Designing a minibinder against dihydrofolate reductase

Target, dihydrofolate reductase from Pseudomonadota: MIISLVAAMAANRVIGKDNQMPWHLPADLKHFKAVTLGKPVVMGRKTFDSIGRVLPGRRNLVISRTPPIDSRGAEWVTSLAQALELLQGHDEVMIIGGGEIYRQALPLAQRLYLTDIELTTEGDAFFPDYHAVADWQLVQQSEHPADAQNPYHCYFRTWQRQG

Starting binder, 64 residues: KPFDIEAFPPANQRQLEDYQRRAKDEGDSRAYDNAILLLIDAFDGVTDDDIAAVMKYLDDYLAQ

The predicted pose of the binder on its target:
Amino acid sequence: MIISLVAAMAANRVIGKDNQMPWHLPADLKHFKAVTLGKPVVMGRKTFDSIGRVLPGRRNLVISRTPPIDSRGAEWVTSLAQALELLQGHDEVMIIGGGEIYRQALPLAQRLYLTDIELTTEGDAFFPDYHAVADWQLVQQSEHPADAQNPYHCYFRTWQRQG
Amino acid sequence: KPFDIEAFPPANQRQLEDYQRRAKDEGDSRAYDNAILLLIDAFDGVTDDDIAAVMKYLDDYLAQ
Repeated sequence: MIISLVAAMAANRVIGKDNQMPWHLPADLKHFKAVTLGKPVVMGRKTFDSIGRVLPGRRNLVISRTPPIDSRGAEWVTSLAQALELLQGHDEVMIIGGGEIYRQALPLAQRLYLTDIELTTEGDAFFPDYHAVADWQLVQQSEHPADAQNPYHCYFRTWQRQG
Repeated sequence: KPFDIEAFPPANQRQLEDYQRRAKDEGDSRAYDNAILLLIDAFDGVTDDDIAAVMKYLDDYLAQ
């Protein structure tokens, strides 16, 4: 089973400020759907509450120490380890955030789907320093130039863990 | 033809209304991205014009 992280970040691995993302990029949202559709997605409660719904066409697992009575259509687990145990048999599972869940999953990850946004901005939430954890080979890159609806140039990069 | 809100299934219309309420009442700046992802998840072949229409729909709500 391949454990993959999916994230979008500005310069210096910024993923948010004040529990919000300081960008708006429809091309990244299309890429997110394309990468995750048909695969299980695993997220923290804050990320699920922000989205406010189950992502269709994907099995949704939400990590919370205090699972709610109303599941809202998601599967609730108390840990990343429990999520991964329930997902045995899947070829690939997609970790979609937030920052704490990325930090827990990165040591176990074999693949990263990273959107690098050509934007410098202040942040208080960061994607982990993945180059410090392991050696990663860039195996695919594409890009979306800035345009009327996407104010920043995006690079869509797939990294594969070496060793 | 640009996106029409009536093209959403009723459950998706209710979710869009929740995003509008969060933006207006709670200052949730993620409303645009959430609404666009809702559109992208609900339909194939979403165009730039469809995205612009959803954004305008939110802008018009927030201006009231």

The site on the target combined a nonpolar patch (P26, L29, F32), basic residues (K30, K33, R53, R58), the loop from N19 to H24 and the helical stretch from D49 to I51. The binder's second helix made most of the contacts, with its first helix reaching target R53 and its third reaching target P26 and Q149. All structures and outcomes here were computed, so they are plausible predictions that no measurement has checked.

In round 1, L37I+D41N scored far below the starting design, the first parent sequence. Binder L37 had rested on target F32, whereas I37 met target L29. Binder N41 kept a hydrogen bond to target R58 but, being neutral, lost the salt bridges D41 had made with target R53 and R58. Either swap could have been responsible.

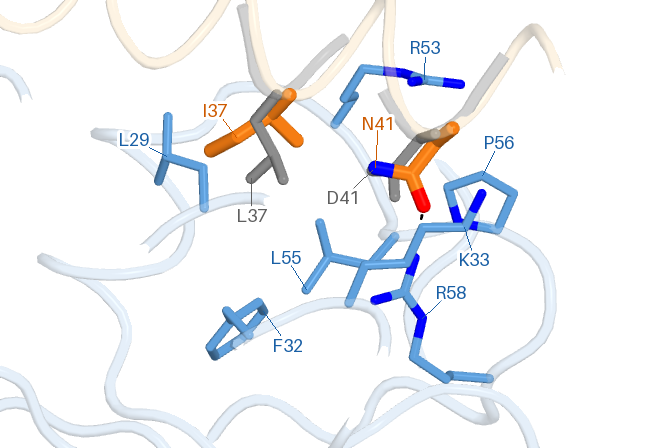
Binder swaps L37I+D41N near target L29, F32, R53 and R58, with old side chains in gray, new ones in orange and target residues in blue. These views use one predicted model apiece and draw its polar contacts as dashes; some don't hold up in repeat predictions, and the text doesn't count them.

Round 2 tried D41F+D48Q, and predicted affinity fell sharply. Binder F41 spread over target F32, K33, L55, P56 and R58, while Q48 added a backbone hydrogen bond to target Q149. The wider packing apparently could not replace charge pairing, and binder Q15 and Y19 also lost their hold on target R53.

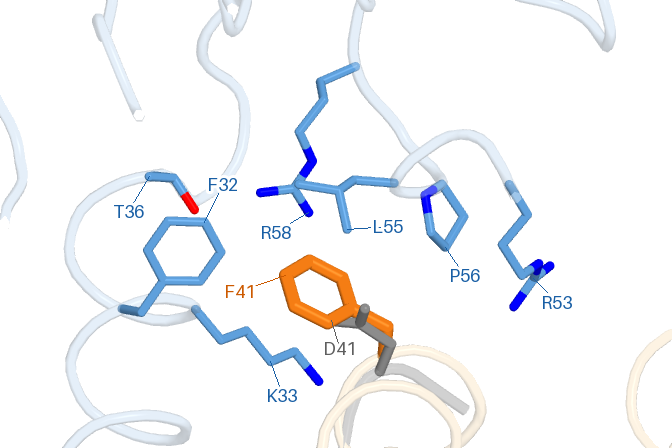
Binder D41F among target F32, K33, R53, L55, P56 and R58.

L38R+D48E, in round 3, underperformed badly in silico. Binder L38 had leaned on target R53, and D48 had touched target Q149 close to the like-charged D147. The variant could not be placed reliably, so repulsion between the new arginine and target R53 is only a possible cause.

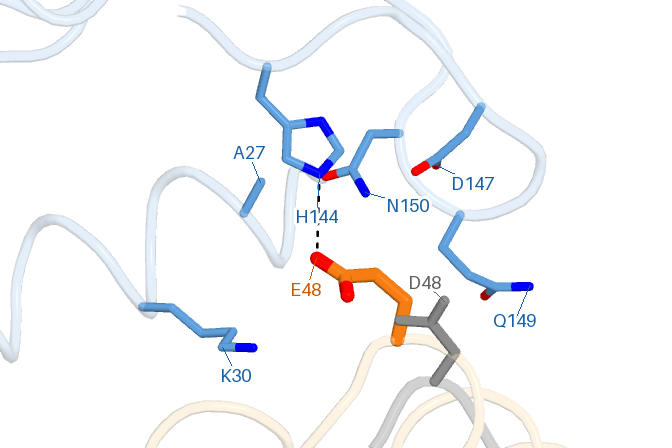
Binder D48E near target K30, D147 and Q149.

Round 4 made the single swap D41Q, which was far inferior by the score. No dependable bound arrangement emerged. Glutamine is longer than aspartate and uncharged, suggesting that the binder relied on a short acid facing target R53 and R58.

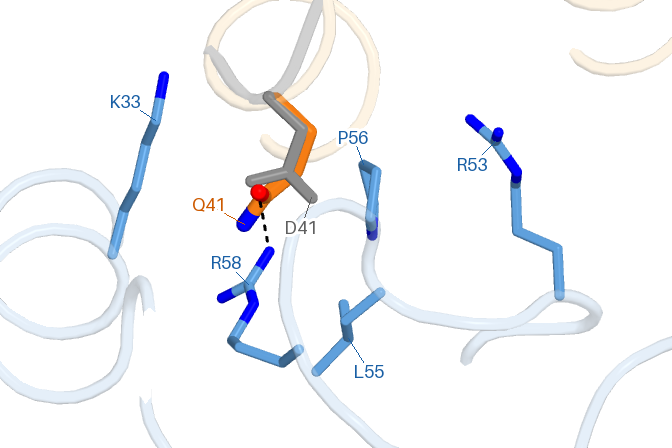
Binder D41Q near target R53, P56 and R58.

With A52G in round 5, predicted binding was stronger. This third-helix position only grazed target Q149 before and after, and binder D33 gained packing against target H24. The local contacts did not explain the gain. The variant became the parent sequence.

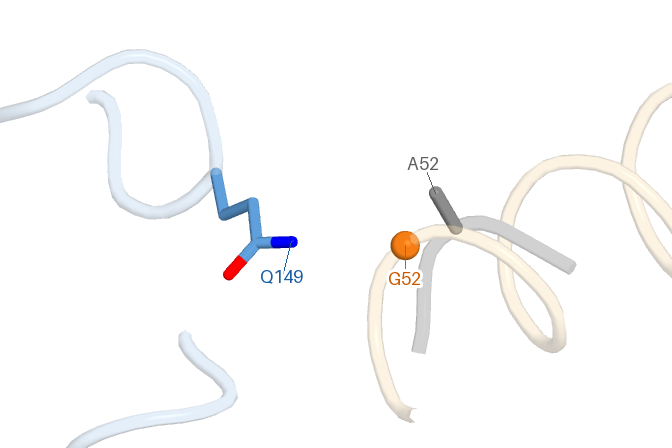
Binder A52G beside target Q149.

Round 6, Y19Q+D33G, scored far below the new parent sequence. Binder Y19 had packed against target I51 and hydrogen-bonded to its backbone and to target R53; Q19 scarcely reached that isoleucine. Binder G33 gave up packing on target M21, H24 and L29 and a hydrogen bond to H24. Losing the aromatic ring may have hurt, as may putting a flexible glycine in the central helix.

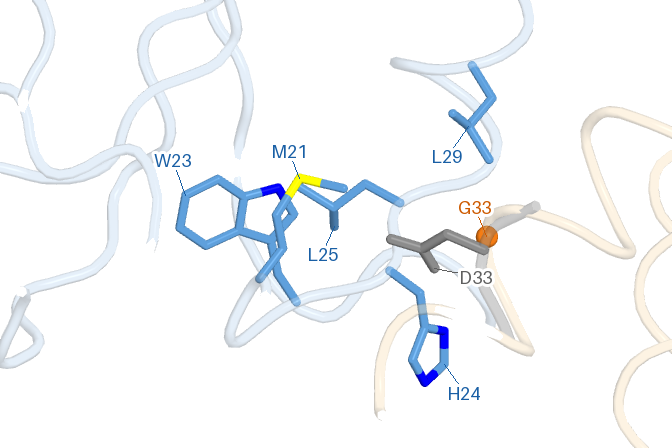
Binder D33G near target M21, H24 and L29.

R30K+M55K left predicted affinity essentially unchanged in round 7 and was not kept. Binder K30 preserved the hydrogen bond to the backbone of target N19 and added one to S50, while K55 traded packing on target P26 for a hydrogen bond to Q149. Gains and losses may have balanced.

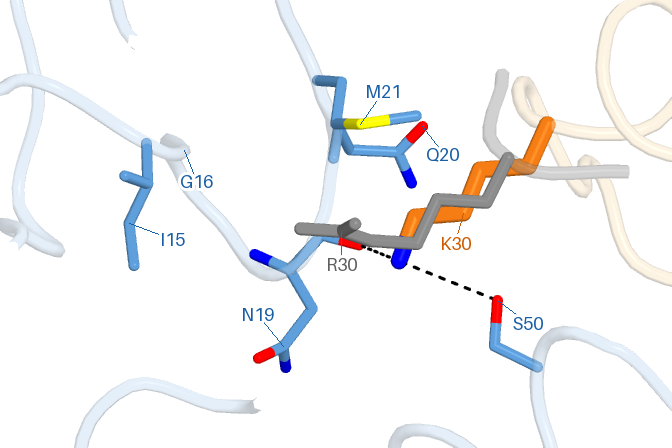
Binder R30K near target N19, Q20, M21 and S50.

In round 8, L38M+I40P made predicted binding much weaker. Binder I40 had lain against target L29, K30 and K33, with a backbone hydrogen bond to K33, but the variant had no trustworthy placement. Proline tends to distort helices, a plausible cause that could not be separated from L38M.

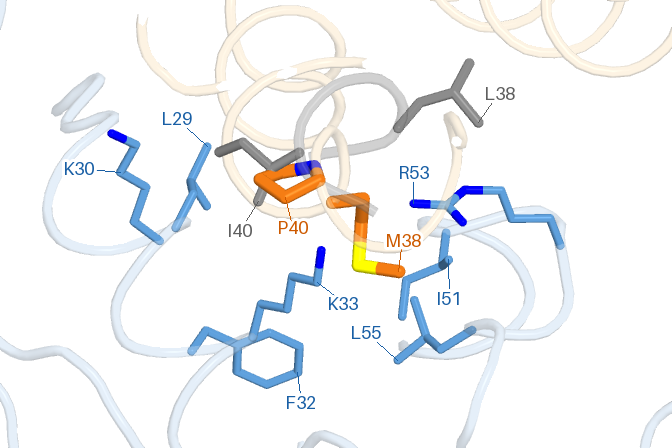
Binder L38M+I40P, overlaid on the earlier design's pose, near target L29, K30, K33 and R53.

Round 9 introduced P9S+D33S, which outperformed the parent sequence in silico. Binder loop position 9 had no lasting target contact in either form. Binder S33 only brushed target M21, W23, H24 and L29, giving up the aspartate's hydrogen bond, while binder L37 gained packing on target L29. A small neutral residue may be easier to bury here than an acid, though neither swap was tested alone. Both were carried forward.

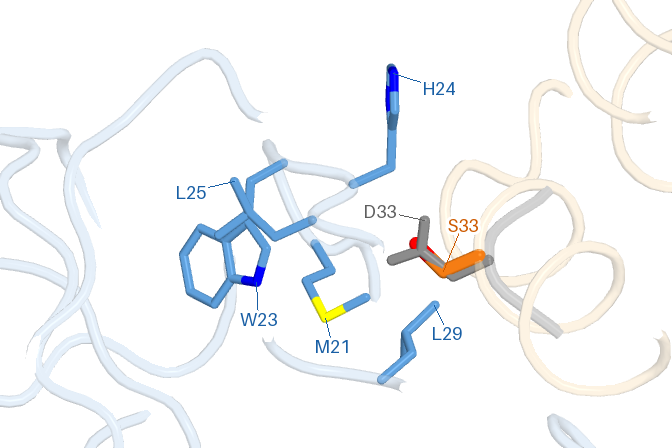
Binder D33S near target M21, W23, H24 and L29.

Predicted affinity dropped steeply with S29H+I36Y in round 10. Binder H29 kept the backbone hydrogen bond to target Q20 but lost the serine's other bonds to Q20 and M21. Binder Y36 added target H24 to its packing on P26 and L29, and binder L37 lost target L29. The larger side chains may have crowded the second helix.

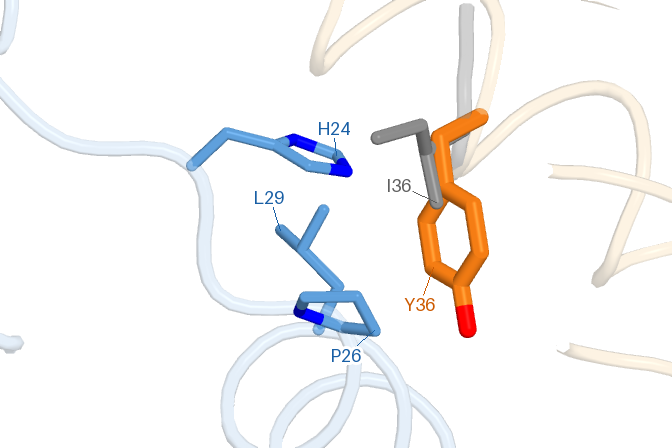
Binder I36Y against target H24, P26 and L29.

Round 11, L38I+F43L, was inferior by the score. Binder I38 still touched target R53, and loop residue L43 gained a backbone hydrogen bond to target K33. Losses elsewhere may have outweighed this: binder R22 no longer bonded to target S50, and binder I40 came away from target K30.

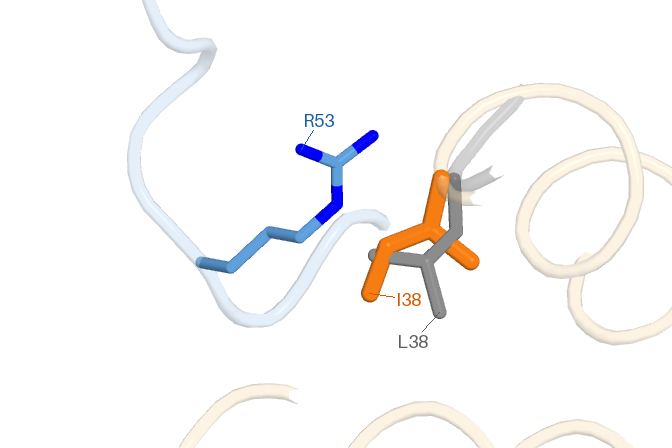
Binder L38I beside target R53.

Q15A+R30N scored about level with the parent sequence in round 12 and was set aside. Binder A15 lost most of the glutamine's contact with target R53, while N30 hydrogen-bonded to target S50 and the backbones of N19 and M21. Either both positions were tolerant or the effects cancelled.

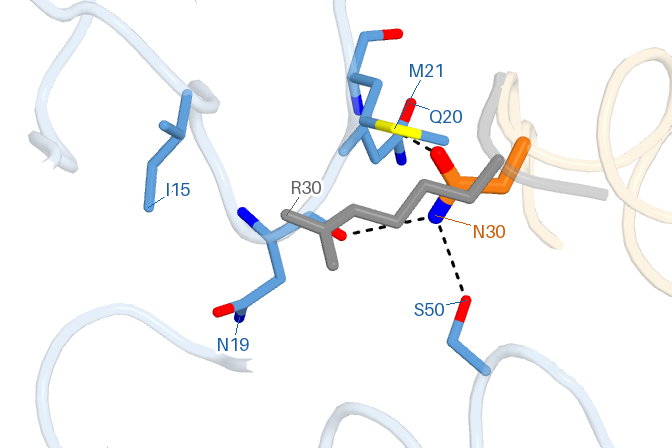
Binder R30N near target N19, Q20, M21 and S50.

In round 13, D48T alone underperformed in silico. In the parent sequence, binder D48 made a backbone hydrogen bond to target Q149, whereas T48 merely packed there. Losing that bond or the negative charge may account for the decline.

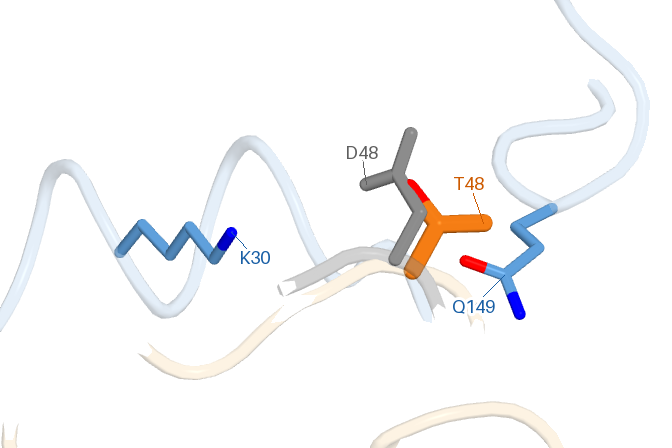
Binder D48T near target K30 and Q149.

Round 14 paired L38M+V46S, and predicted binding was far weaker. Binder M38 still met target R53, and S46 kept the backbone hydrogen bond to target K30, so the swapped residues' contacts explained little. Elsewhere, binder R22 and D48 lost bonds to target S50 and Q149, and binder I40 lost packing on target K33, suggesting a shifted fit.

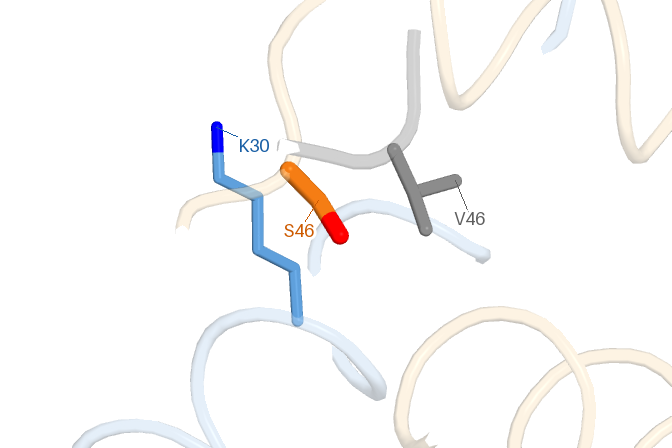
Binder V46S beside target K30.

R30S+I40R, in round 15, scored far below the parent sequence. No reliable complex was predicted. Binder R30 had contacted target N19 and M21, but its earlier replacements were tolerated. The likelier cause was exchanging the nonpolar binder I40 for a positive charge beside target K30 and K33.

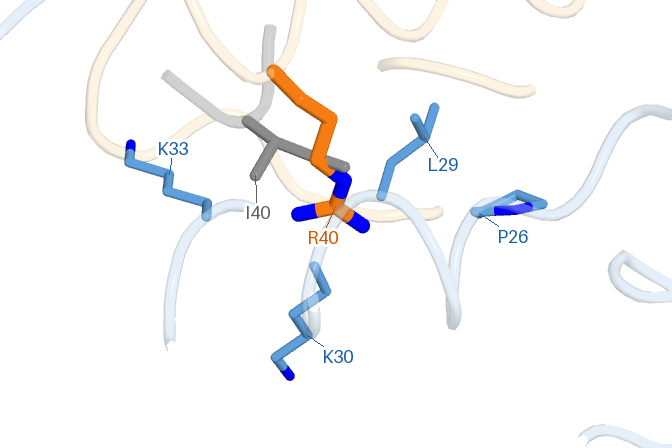
Binder I40R near target L29, K30 and K33.

For L38Y+I51F in round 16, predicted affinity fell. Binder Y38 stayed against target R53, and binder F51 extended its packing from target P26 and Q149 to A27 and K30. Binder D48 gained a salt bridge to target K30, but both it and V46 lost their backbone hydrogen bonds, perhaps displaced by the added bulk.

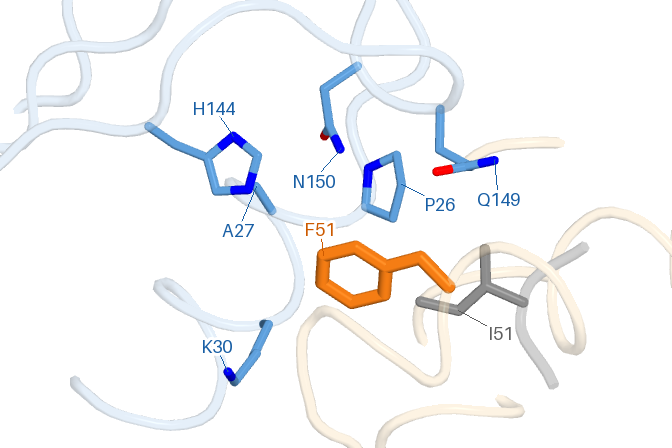
Binder I51F near target P26, A27, K30 and Q149.

Round 17 tested E6S, which made no appreciable difference in silico and was not adopted. Neither residue at this binder loop position made sustained contact with the target.

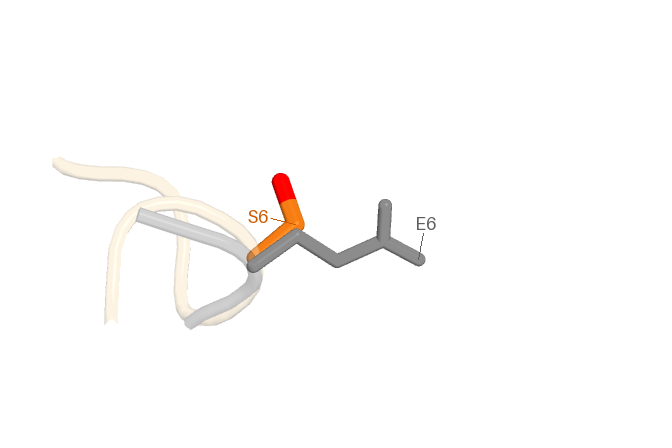
Binder E6S, with no target residue near enough to draw.

Predicted binding held steady with R30E in round 18, and the parent sequence was retained. Binder E30 still packed against target M21 and hydrogen-bonded to target S50 instead of the N19 backbone. Charge at this position therefore seemed to matter little.

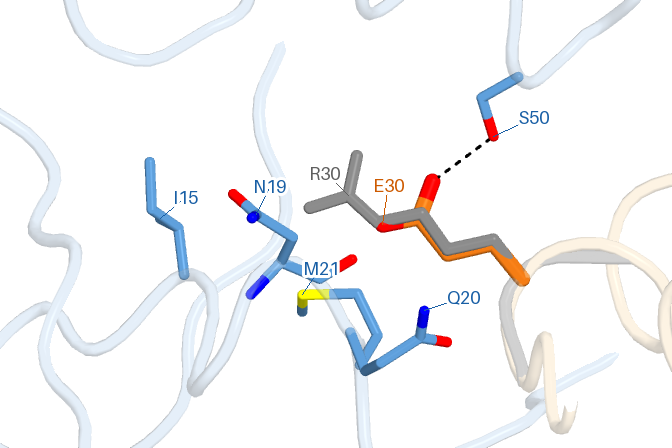
Binder R30E near target N19, M21 and S50.

In round 19, D41E+I51M was far inferior by the score. Binder E41 kept the salt bridges to target R53 and R58 and now packed on target K33, which binder I40 stopped doing. Binder M51 kept its contacts with target P26 and Q149. The longer acid may have fitted poorly, but a cost from the methionine could not be excluded.

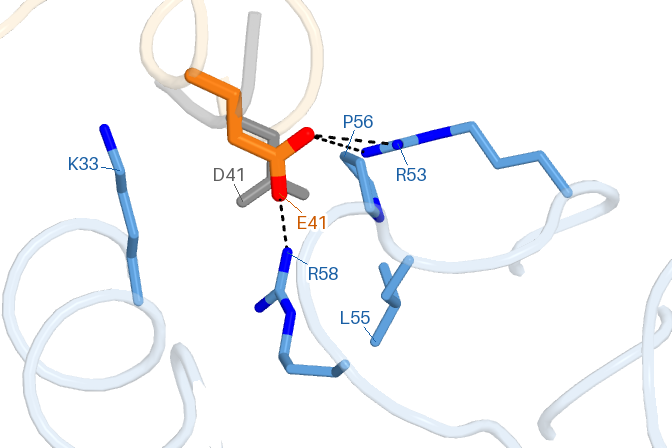
Binder D41E near target K33, R53, P56 and R58.

The best design was P9S+D33S+A52G, which scored far above the start and had a confidently predicted interface: KPFDIEAFSPANQRQLEDYQRRAKDEGDSRAYSNAILLLIDAFDGVTDDDIGAVMKYLDDYLAQ

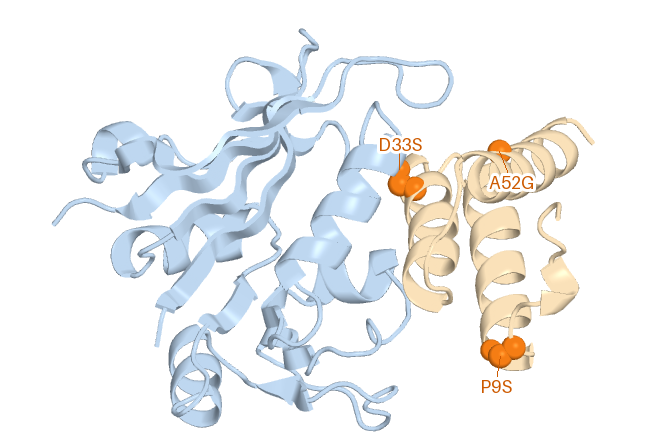
The whole final complex, with the target in pale blue, the binder in pale orange and side chains that differ from the start as orange spheres.

Against this target, the predictions favored a helix presenting aspartate at binder position 41 to target R53 and R58, with aliphatic I36, L37 and I40 covering target P26, L29 and F32, and binder L38 against target R53. Around that core, they favored keeping binder Y19 by target I51 and R53, a small hydrogen-bonding S29 by target Q20, D48 by target Q149 and binder I51 on target P26. Of these positions, only 41 and 48 were tested alone. Glycine was favored at binder position 52, as was serine at 33 together with P9S, while position 30 accepted polar residues of either charge or none. The predictions argued against neutralizing binder D41 and, less certainly, against lengthening it, putting proline or arginine at 40, replacing L38, or adding aromatic bulk at 36 or 51.